# Reshaping a nanobody interface against DinB

The target is the damage-inducible protein DinB from Acidobacteriaceae, or possibly one domain of it: MYVKELPGFGLPTLRAQIMHILNCEAFWIHTLQAAEYQDEDPADWSTIPDARRLQHCVGANTLAYLSGLTDEQLNTETELHFPDGDTAVRTPALILHHVLTHAFHHKGQIVSMCRILGHPAPDTDLNPIR

The starting binder is a 125-residue nanobody: QVQLQESGGGLVQAGGSLRLSCAASGGTISYYKMGWFRQAPGKEREFVAASSSSLGLTYYADSVRGRFTISRDNAKNTVYLEMNSLKPEDTAVYYCAASKRMFSYRLGPEYFDFWGQGTQVTVSS

A model of the two together, with the target as the first chain:
């Protein structure tokens, strides 16, 4: 199930979906800190227990960033530098919202993939985020 | 980009101790996996120790476990390698390295992206 390919998805396995969510979160946190990040290879984190361990690591890294961030910094524009040499000026608040909405988008795909594979998906709604 | 500069190498008697320092500039070590590697003449560069700041994890090669300690001082943007109970076999050029693959358990030199120039450690009998 975790690595079974489902045609019609751009990320066609549950592993690909989960790894993409985690790598994108880590990428944006590093970018906010002017640090470079290399995506983790799904083959190195190939099982569900591996994915849980990686999520713990990525989440701990995000929380460490947030714990050092003041309300003023959260809403102050910062110049971001991307690997291709492009730049953008954004607030940390906007980037953190992007991380959340990106994760939510892929969570929707994961739920659909679980149903196609014959497994009931857990209820993951977060009220009052509507 | 992160730039790394080692210091603290030298000549020491077997059984002695030495502390290597790796000062980083152009980036904050808190967001990289930091490592120490060594290369003896005629041998391939080999893993010695690594540390991930956000995870609190440290890794050691079997040959140095219990004798060497990797540590960080984030305020000084510096990584250390404390080397105790040194043996002639520890003679090598020691390199500091940083990896953009912060969470990876992979410790081969090909998984590290930024390298210092190296510092010589010589352990005499």
């Amino acid at each position: 199930m975790y690595v079974k390919e489902l045609p019609g998805f751009g990320l066609p396995t549950l592993r690909a979906q989960i790894m993409h969510i985690l790598n994108c979160e880590a990428f944006w946190i590093h970018t906010l800190q002017a640090a470079e990040y290399q995506d983790e290879d799904p083959a190195d984190w190939s099982t569900i227990p591996d994915a849980r361990r990686l999520q713990h690591c990525v989440g701990a890294n995000t929380l460490a960033y947030l714990s050092g961030l003041t309300d003023e910094q959260l809403n102050t524009e910062t110049e971001l530098h991307f690997p291709d040499g492009d730049t953008a000026v954004r607030t940390p608040a906007l980037i953190l919202h992007h991380v959340l909405t990106h994760a939510f988008h892929h969570k929707g795909q994961i739920v659909s993939m679980c149903r196609i594979l014959g497994h009931p998906a857990p209820d993951t709604d977060l009220n009052p985020i509507r | 980009q992160v730039q790394l500069q080692e210091s603290g190498g030298g000549l020491v008697q077997a059984g002695g101790s030495l502390r290597l320092s790796c000062a980083a500039s152009g980036g904050t070590i808190s967001y990289y996996k930091m490592g120490w590697f060594r290369q003896a003449p005629g041998k391939e560069r080999e893993f010695v120790a690594a540390s991930s700041s956000s995870l609190g994890l440290t890794y050691y090669a079997d040959s140095v476990r219990g004798r060497f300690t990797i540590s960080r001082d984030n305020a000084k943007n510096t990584v250390y390698l404390e080397m105790n109970s040194l043996k002639p076999e520890d003679t090598a050029v020691y390199y500091c390295a940083a990896s953009k693959r912060m969470f990876s358990y992979r410790l081969g030199p090909e998984y590290f992206d930024f390298w210092g120039q190296g510092t010589q450690v010589t352990v005499s009998s």

The site combines helical target residues, including H30, D44 and a largely nonpolar patch at L54, C57 and V58, with an acid-rich loop spanning A35 to D41. The nanobody's CDR1 lies near target H30 and A35, and its CDR2 near C57. CDR3 follows the acidic loop and sets binder F103 against the nonpolar patch.

Numbering is sequential along each chain and follows no antibody scheme. All structures and effects come from comparing computed predictions, not from measurements. Each mutant is compared with its parent, the best design so far, and mutations are always in the binder.

## Y32V and R101Y

Q: What happens with Y32V in CDR1 and R101Y in CDR3?

A: The mutant ranks far lower. In the parent, Y32 rests against target A35 and E36 and hydrogen-bonds to the E36 backbone, while R101 lies against target Q38. Valine's side chain cannot make that bond, and tyrosine removes a positive charge beside an acidic loop. Either could matter, but the mutant has no reliable pose to inspect.

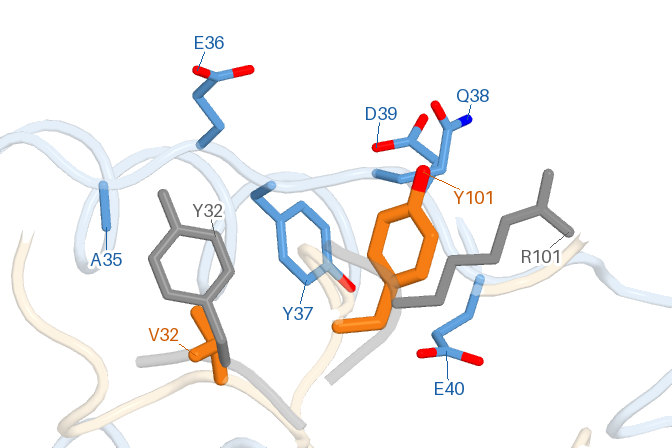
R101Y and Y32V laid onto the parent's pose near target A35 to E40, with old side chains gray, new ones orange and target residues blue. Throughout, dashed lines are the polar contacts of just the one model drawn; the description keeps to bonds found in a majority of the models.

## Y105P and D113N

Q: How does CDR3 respond to Y105P with D113N?

A: This pair ranks higher and becomes the parent. Y105 leaned on target D44, whereas proline meets W45, an aromatic partner that suits its nonpolar ring. N113 grazes target Q38, where aspartate had no lasting contact, and removes a negative charge near an acidic site. The benefit could come from either mutation.

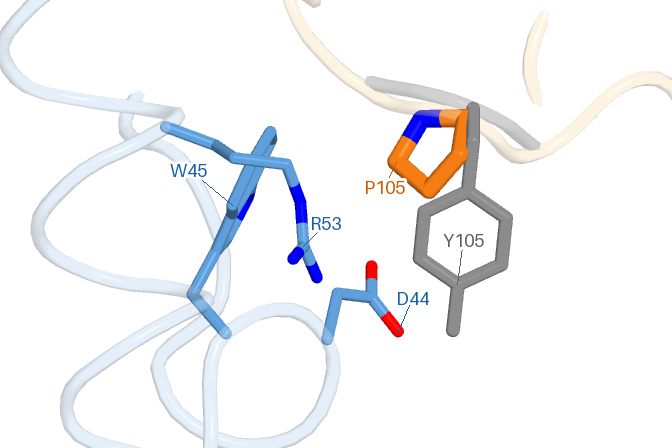
Y105P beside target D44, W45 and R53.

## S54W and P105M

Q: What follows from larger side chains, S54W in CDR2 and P105M in CDR3?

A: They are predicted to be harmful. Tryptophan settles against target A60, which serine only brushed, but methionine gives up proline's contact with target W45 and scarcely reaches R53. The new packing may not repay what is lost.

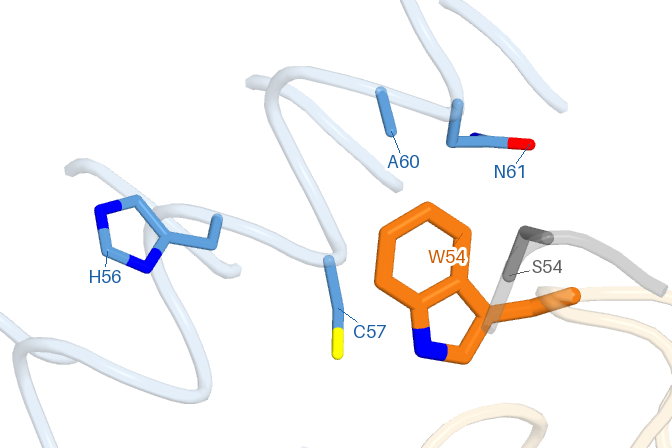
S54W near target H56, C57, A60 and N61.

## R101Y and R106K

Q: What if two CDR3 arginines change, through R101Y and R106K?

A: The design ranks lower. Y101 still lies against target Q38, and K106 keeps both the packing and the salt bridge with target D44, so the contacts do not explain the drop. Losing the charge at 101 is one possible cause.

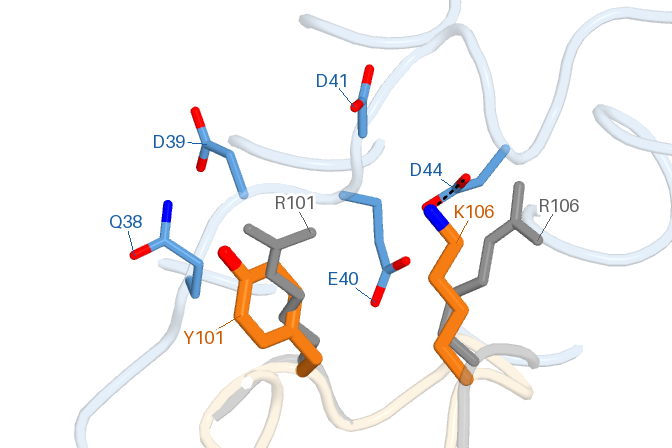
R101Y and R106K along target Q38 to D41 and D44.

## T28S and P105G

Q: Where do T28S in CDR1 and P105G in CDR3 leave the design?

A: It ranks about the same, so the pair looks harmless and the parent stays. Neither residue at 28 holds a target contact. Glycine loses proline's contact with target W45, but binder F103 picks up that residue, which may compensate. Proline itself therefore seems dispensable.

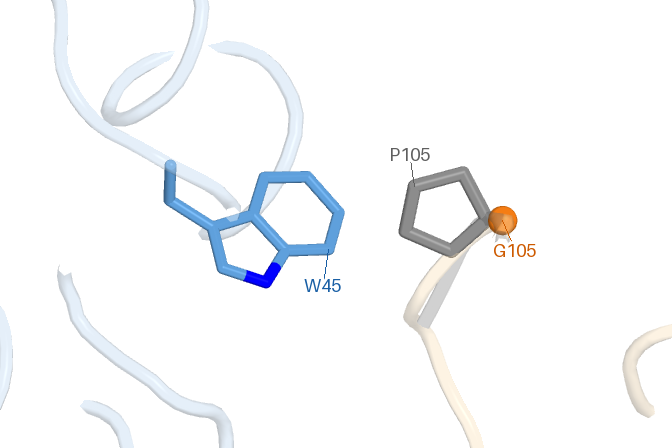
P105G next to target W45.

## Y31N and Y111D

Q: How does replacing two tyrosines, with Y31N in CDR1 and Y111D in CDR3, play out?

A: It is predicted to be helpful, and both mutations carry forward. Y31 rested against target H30, Q33 and A35. The smaller, polar asparagine still touches H30 and A35, hydrogen-bonds to Q33, and bonds to H30 through its own backbone. Position 111 has no lasting contact before or after.

Elsewhere, binder R101 gains a hydrogen bond to the target D39 backbone, L55 reaches target H56 and P105 reaches D44, while Y32 leaves A35. The added bonds plausibly help, though neither mutation is tested alone.

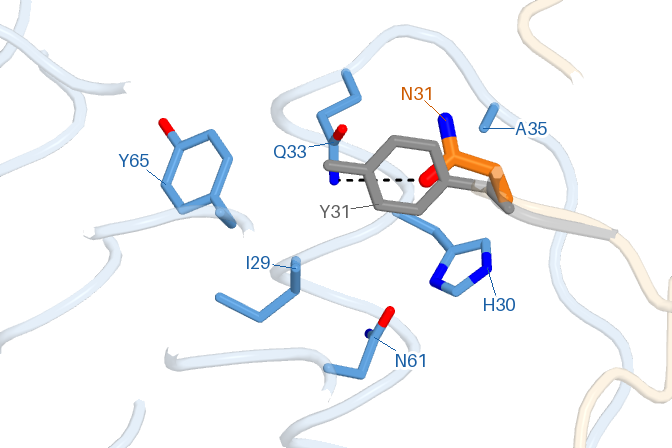
Y31N among target H30, Q33, A35 and their neighbours.

## N31D and F103W

Q: What do N31D in CDR1 and F103W in CDR3 do together?

A: They rank far lower, and the binder cannot be placed with confidence. The parent's F103 nestles among target A26, Y37, E40, L54, C57, V58 and N61, where a larger ring may fit poorly. Aspartate also swaps the neutral amide that bonded to target Q33 for a negative charge.

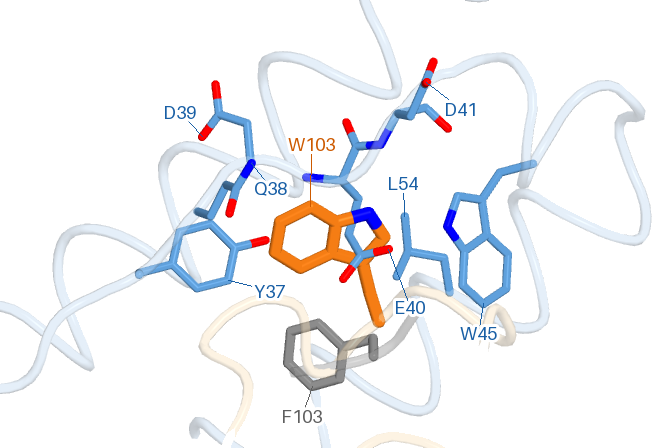
F103W laid onto the parent's pose near target Y37, E40, W45 and L54.

## L55R and R101G

Q: What comes of moving an arginine from CDR3 to CDR2, with L55R and R101G?

A: The exchange is predicted to be very harmful. L55 offered a nonpolar surface to target H56 and C57, where a charged group may be unwelcome. Glycine removes the side chain that touched target Q38 and bonded to the D39 backbone, and it may loosen CDR3. With no dependable pose, both explanations remain inferences.

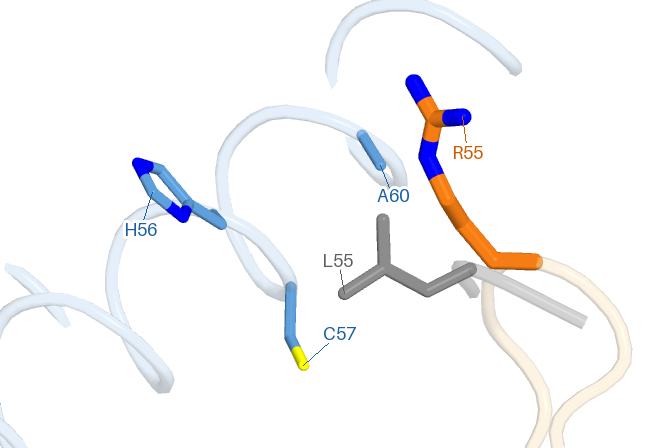
L55R laid onto the parent's pose beside target H56, C57 and A60.

## S54A and F103Y

Q: S54A removes a hydroxyl from CDR2 and F103Y adds one to CDR3. What is the result?

A: The mutant ranks much lower. Alanine only skims target C57, which serine sat against. Y103 stays in the patch but trades target A26 and N61 for H30 and W45, while binder N31 loses its hold on H30 and its bond to Q33. Accommodating the hydroxyl may shift the ring and disturb CDR1.

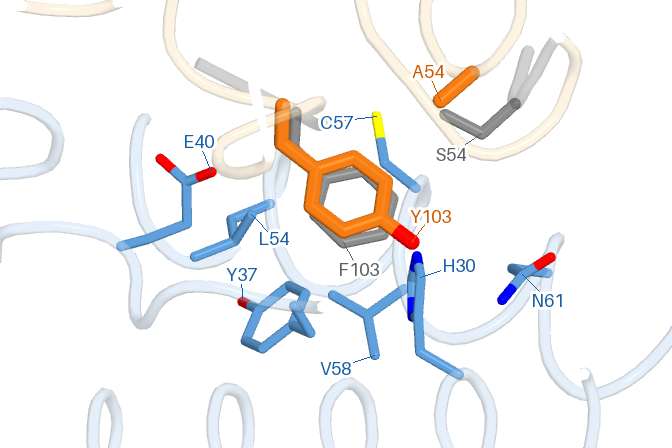
F103Y and S54A with target H30, Y37, E40, L54, C57, V58 and N61.

## N31Y and K100F

Q: How do the aromatic substitutions N31Y in CDR1 and K100F in CDR3 fare?

A: They rank far below the parent, without a trustworthy pose. K100 ran along target E36, Y37 and Q38 and formed a salt bridge with E36, which phenylalanine cannot do. N31Y removes the amide that bonded to target Q33. Earlier parents held a pose with Y31, so K100F is the likelier cause.

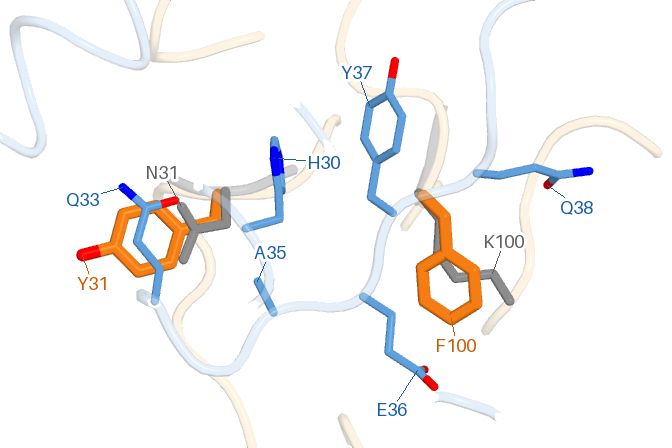
N31Y and K100F near target H30, Q33 and A35 to Q38.

## Y32Q and F103W

Q: What is the effect of pairing Y32Q in CDR1 with F103W in CDR3?

A: The prediction is strongly harmful. Glutamine loses tyrosine's bond to the target E36 backbone and finds no stable replacement. Tryptophan keeps phenylalanine's partners and adds target W45, while binder M102 and S104 gain hydrogen bonds to target E40 and D44, respectively. Extra contacts thus need not mean a better design: the lost bond or a strained fit may outweigh them.

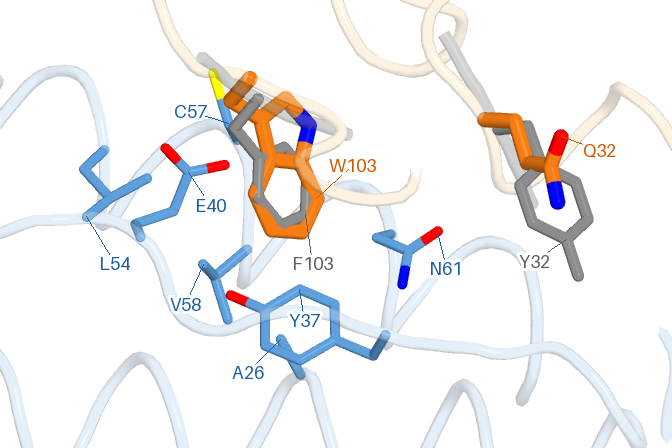
F103W and Y32Q with target A26, Y37, E40, L54, C57, V58 and N61.

## R101Y and F103Y

Q: What if CDR3 takes two tyrosines, R101Y and F103Y?

A: This mutant ranks far lower, and its placement is uncertain. It gives up the arginine that bonded to the target D39 backbone and adds a polar group to the ring that faced target L54 and V58. Each mutation has appeared in a lower-ranking pair, so both may contribute.

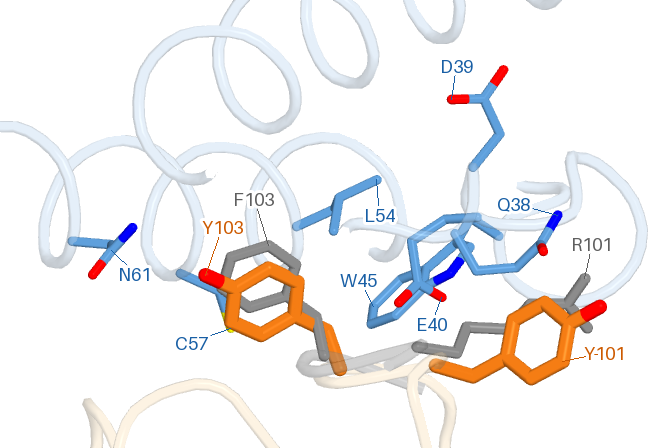
F103Y and R101Y near target Q38 to E40, W45, L54 and C57.

## N31I and F103W

Q: How does N31I in CDR1 combine with F103W in CDR3?

A: The combination is predicted to be very harmful, and no clear pose emerges. Isoleucine's side chain cannot reproduce asparagine's hydrogen bond to target Q33. F103W has now ranked far lower with three different companions, which suggests that the patch prefers the smaller ring.

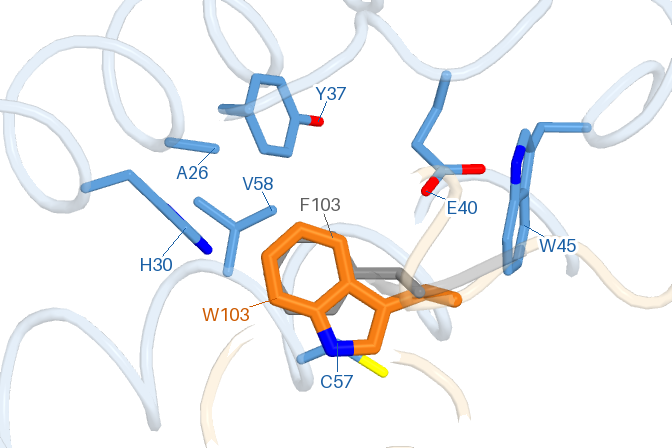
F103W among target A26, H30, Y37, E40, W45, C57 and V58.

## F112Y and F114M

Q: What happens toward the end of CDR3 with F112Y and F114M?

A: The mutant ranks higher and takes over as parent. Neither new residue touches the target consistently, and the faint contact between F114 and target E36 disappears. Between them, however, binder N113 gains a hydrogen bond to target Q38. The pair may act indirectly by adjusting how the loop sits.

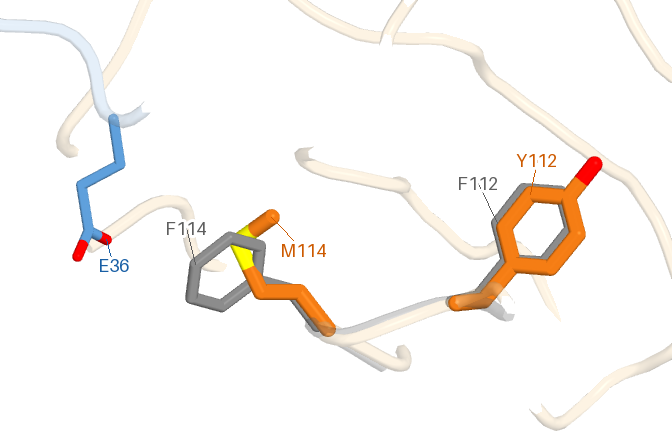
F114M and F112Y with target E36.

## Y32L and S104T

Q: Where do Y32L in CDR1 and S104T in CDR3 rank?

A: Far lower, with no convincing pose. Leucine lacks the hydroxyl for Y32's bond to the target E36 backbone. S104 bonded to target E40 through its backbone, which threonine could also do in principle, but a branched side chain may distort this stretch of loop.

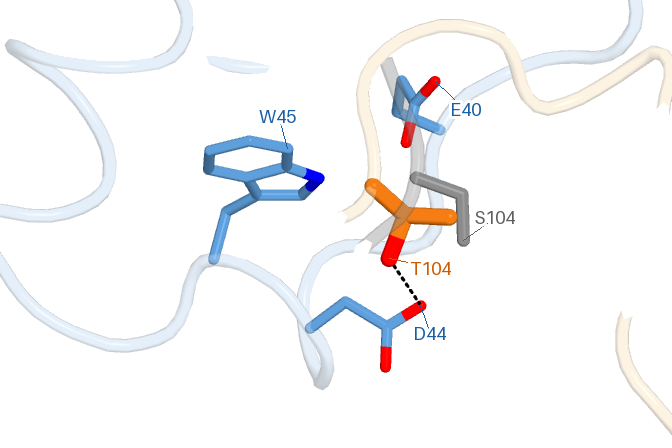
S104T beside target E40, D44 and W45.

## Y32I and S104L

Q: And what about Y32I and S104L at the same positions?

A: These also rank far lower and leave the pose unresolved. Isoleucine cannot supply the side-chain bond to target E36, and leucine brings nonpolar bulk to where serine sat beside target E40. Since position 104 changes only alongside position 32, its own tolerance remains unclear.

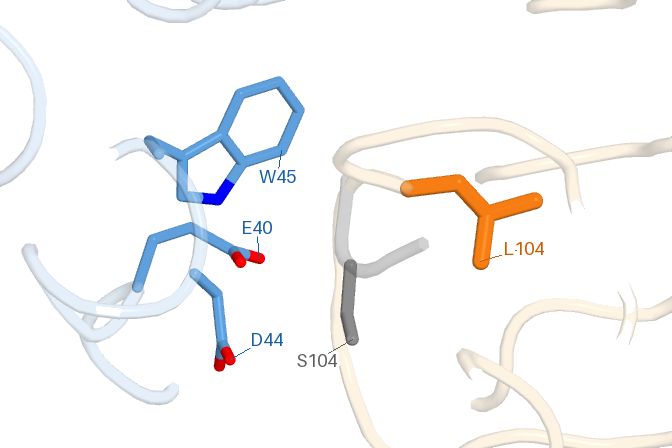
S104L beside target E40, D44 and W45.

## S54K and K100S

Q: What if CDR2 and CDR3 swap a serine and a lysine, through S54K and K100S?

A: The swap is predicted to be highly harmful. K54 leaves target C57 to bond with N61 and touch A64. S100 keeps the backbone-to-backbone bond with target Q38 but loses the packing there and the salt bridge to E36. Binder N113 also loses its bond to Q38. The positive charge appears more useful opposite the acidic loop.

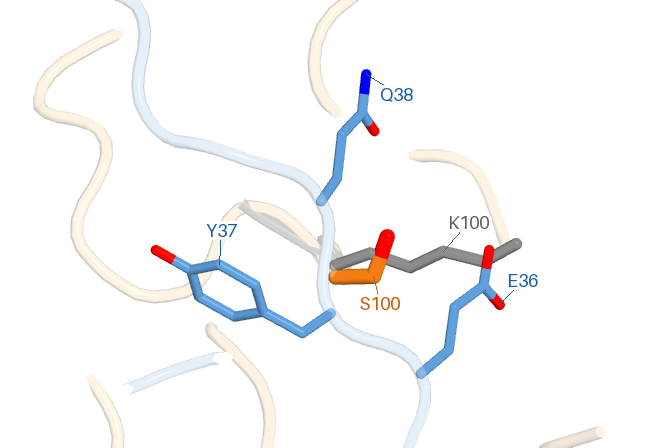
K100S along target E36, Y37 and Q38.

## S54K and F103L

Q: How does S54K in CDR2 fare with F103L in CDR3?

A: The pair ranks much lower, and the binder has no well-defined position. Leucine is nonpolar but lacks the broad, flat ring that reached target Y37, L54 and V58, so it may underfill the space. A long, charged lysine replacing serine beside target C57 could also be responsible.

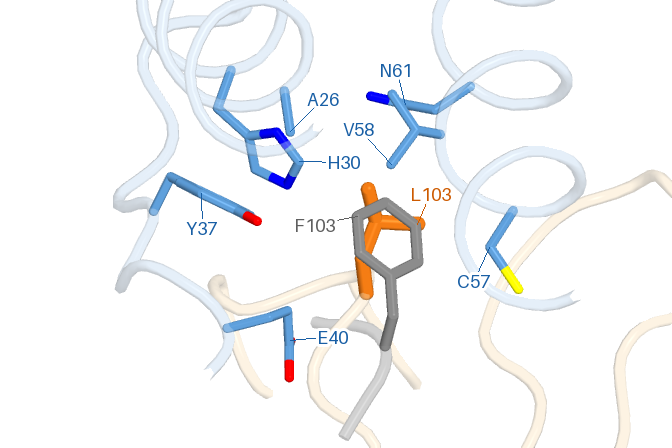
F103L among target A26, H30, Y37, E40, C57, V58 and N61.

## The resulting design

The best design carries Y31N, Y105P, Y111D, F112Y, D113N and F114M. It ranks far higher than the start, and its interface is predicted with confidence.

Its sequence is: QVQLQESGGGLVQAGGSLRLSCAASGGTISNYKMGWFRQAPGKEREFVAASSSSLGLTYYADSVRGRFTISRDNAKNTVYLEMNSLKPEDTAVYYCAASKRMFSPRLGPEDYNMWGQGTQVTVSS

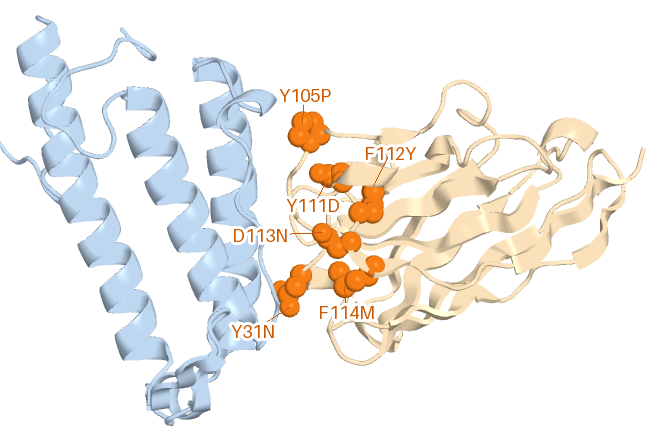
The whole final complex, with the target pale blue, the binder pale orange and side chains that differ from the start as orange spheres.

## What this target wants from a binder

Because mutations come in pairs, each preference is an inference. The predictions favor phenylalanine at binder position 103, set against target Y37, L54, C57 and V58. Every mutant with tryptophan, tyrosine or leucine there ranks far lower.

Along the acidic stretch, they favor positive side chains: K100 pairs with target E36, R101 bonds to the D39 backbone, and R106 pairs with D41 and D44. Backbone hydrogen bonds from binder K100 to target Q38, and from F103 and S104 to target E40, also hold CDR3 in place. Serine is the safest choice at 104, and a compact proline or glycine suits 105. Neutral N113, flanked by Y112 and M114, bonds to target Q38.

In CDR1, the predictions favor the hydrogen-bonding side chains of N31 and Y32, and in CDR2, small S54 and nonpolar L55 against target C57. They argue against replacing Y32, resizing F103, adding bulk or charge at 54 and 55, and stripping positive charge from 100 or 101.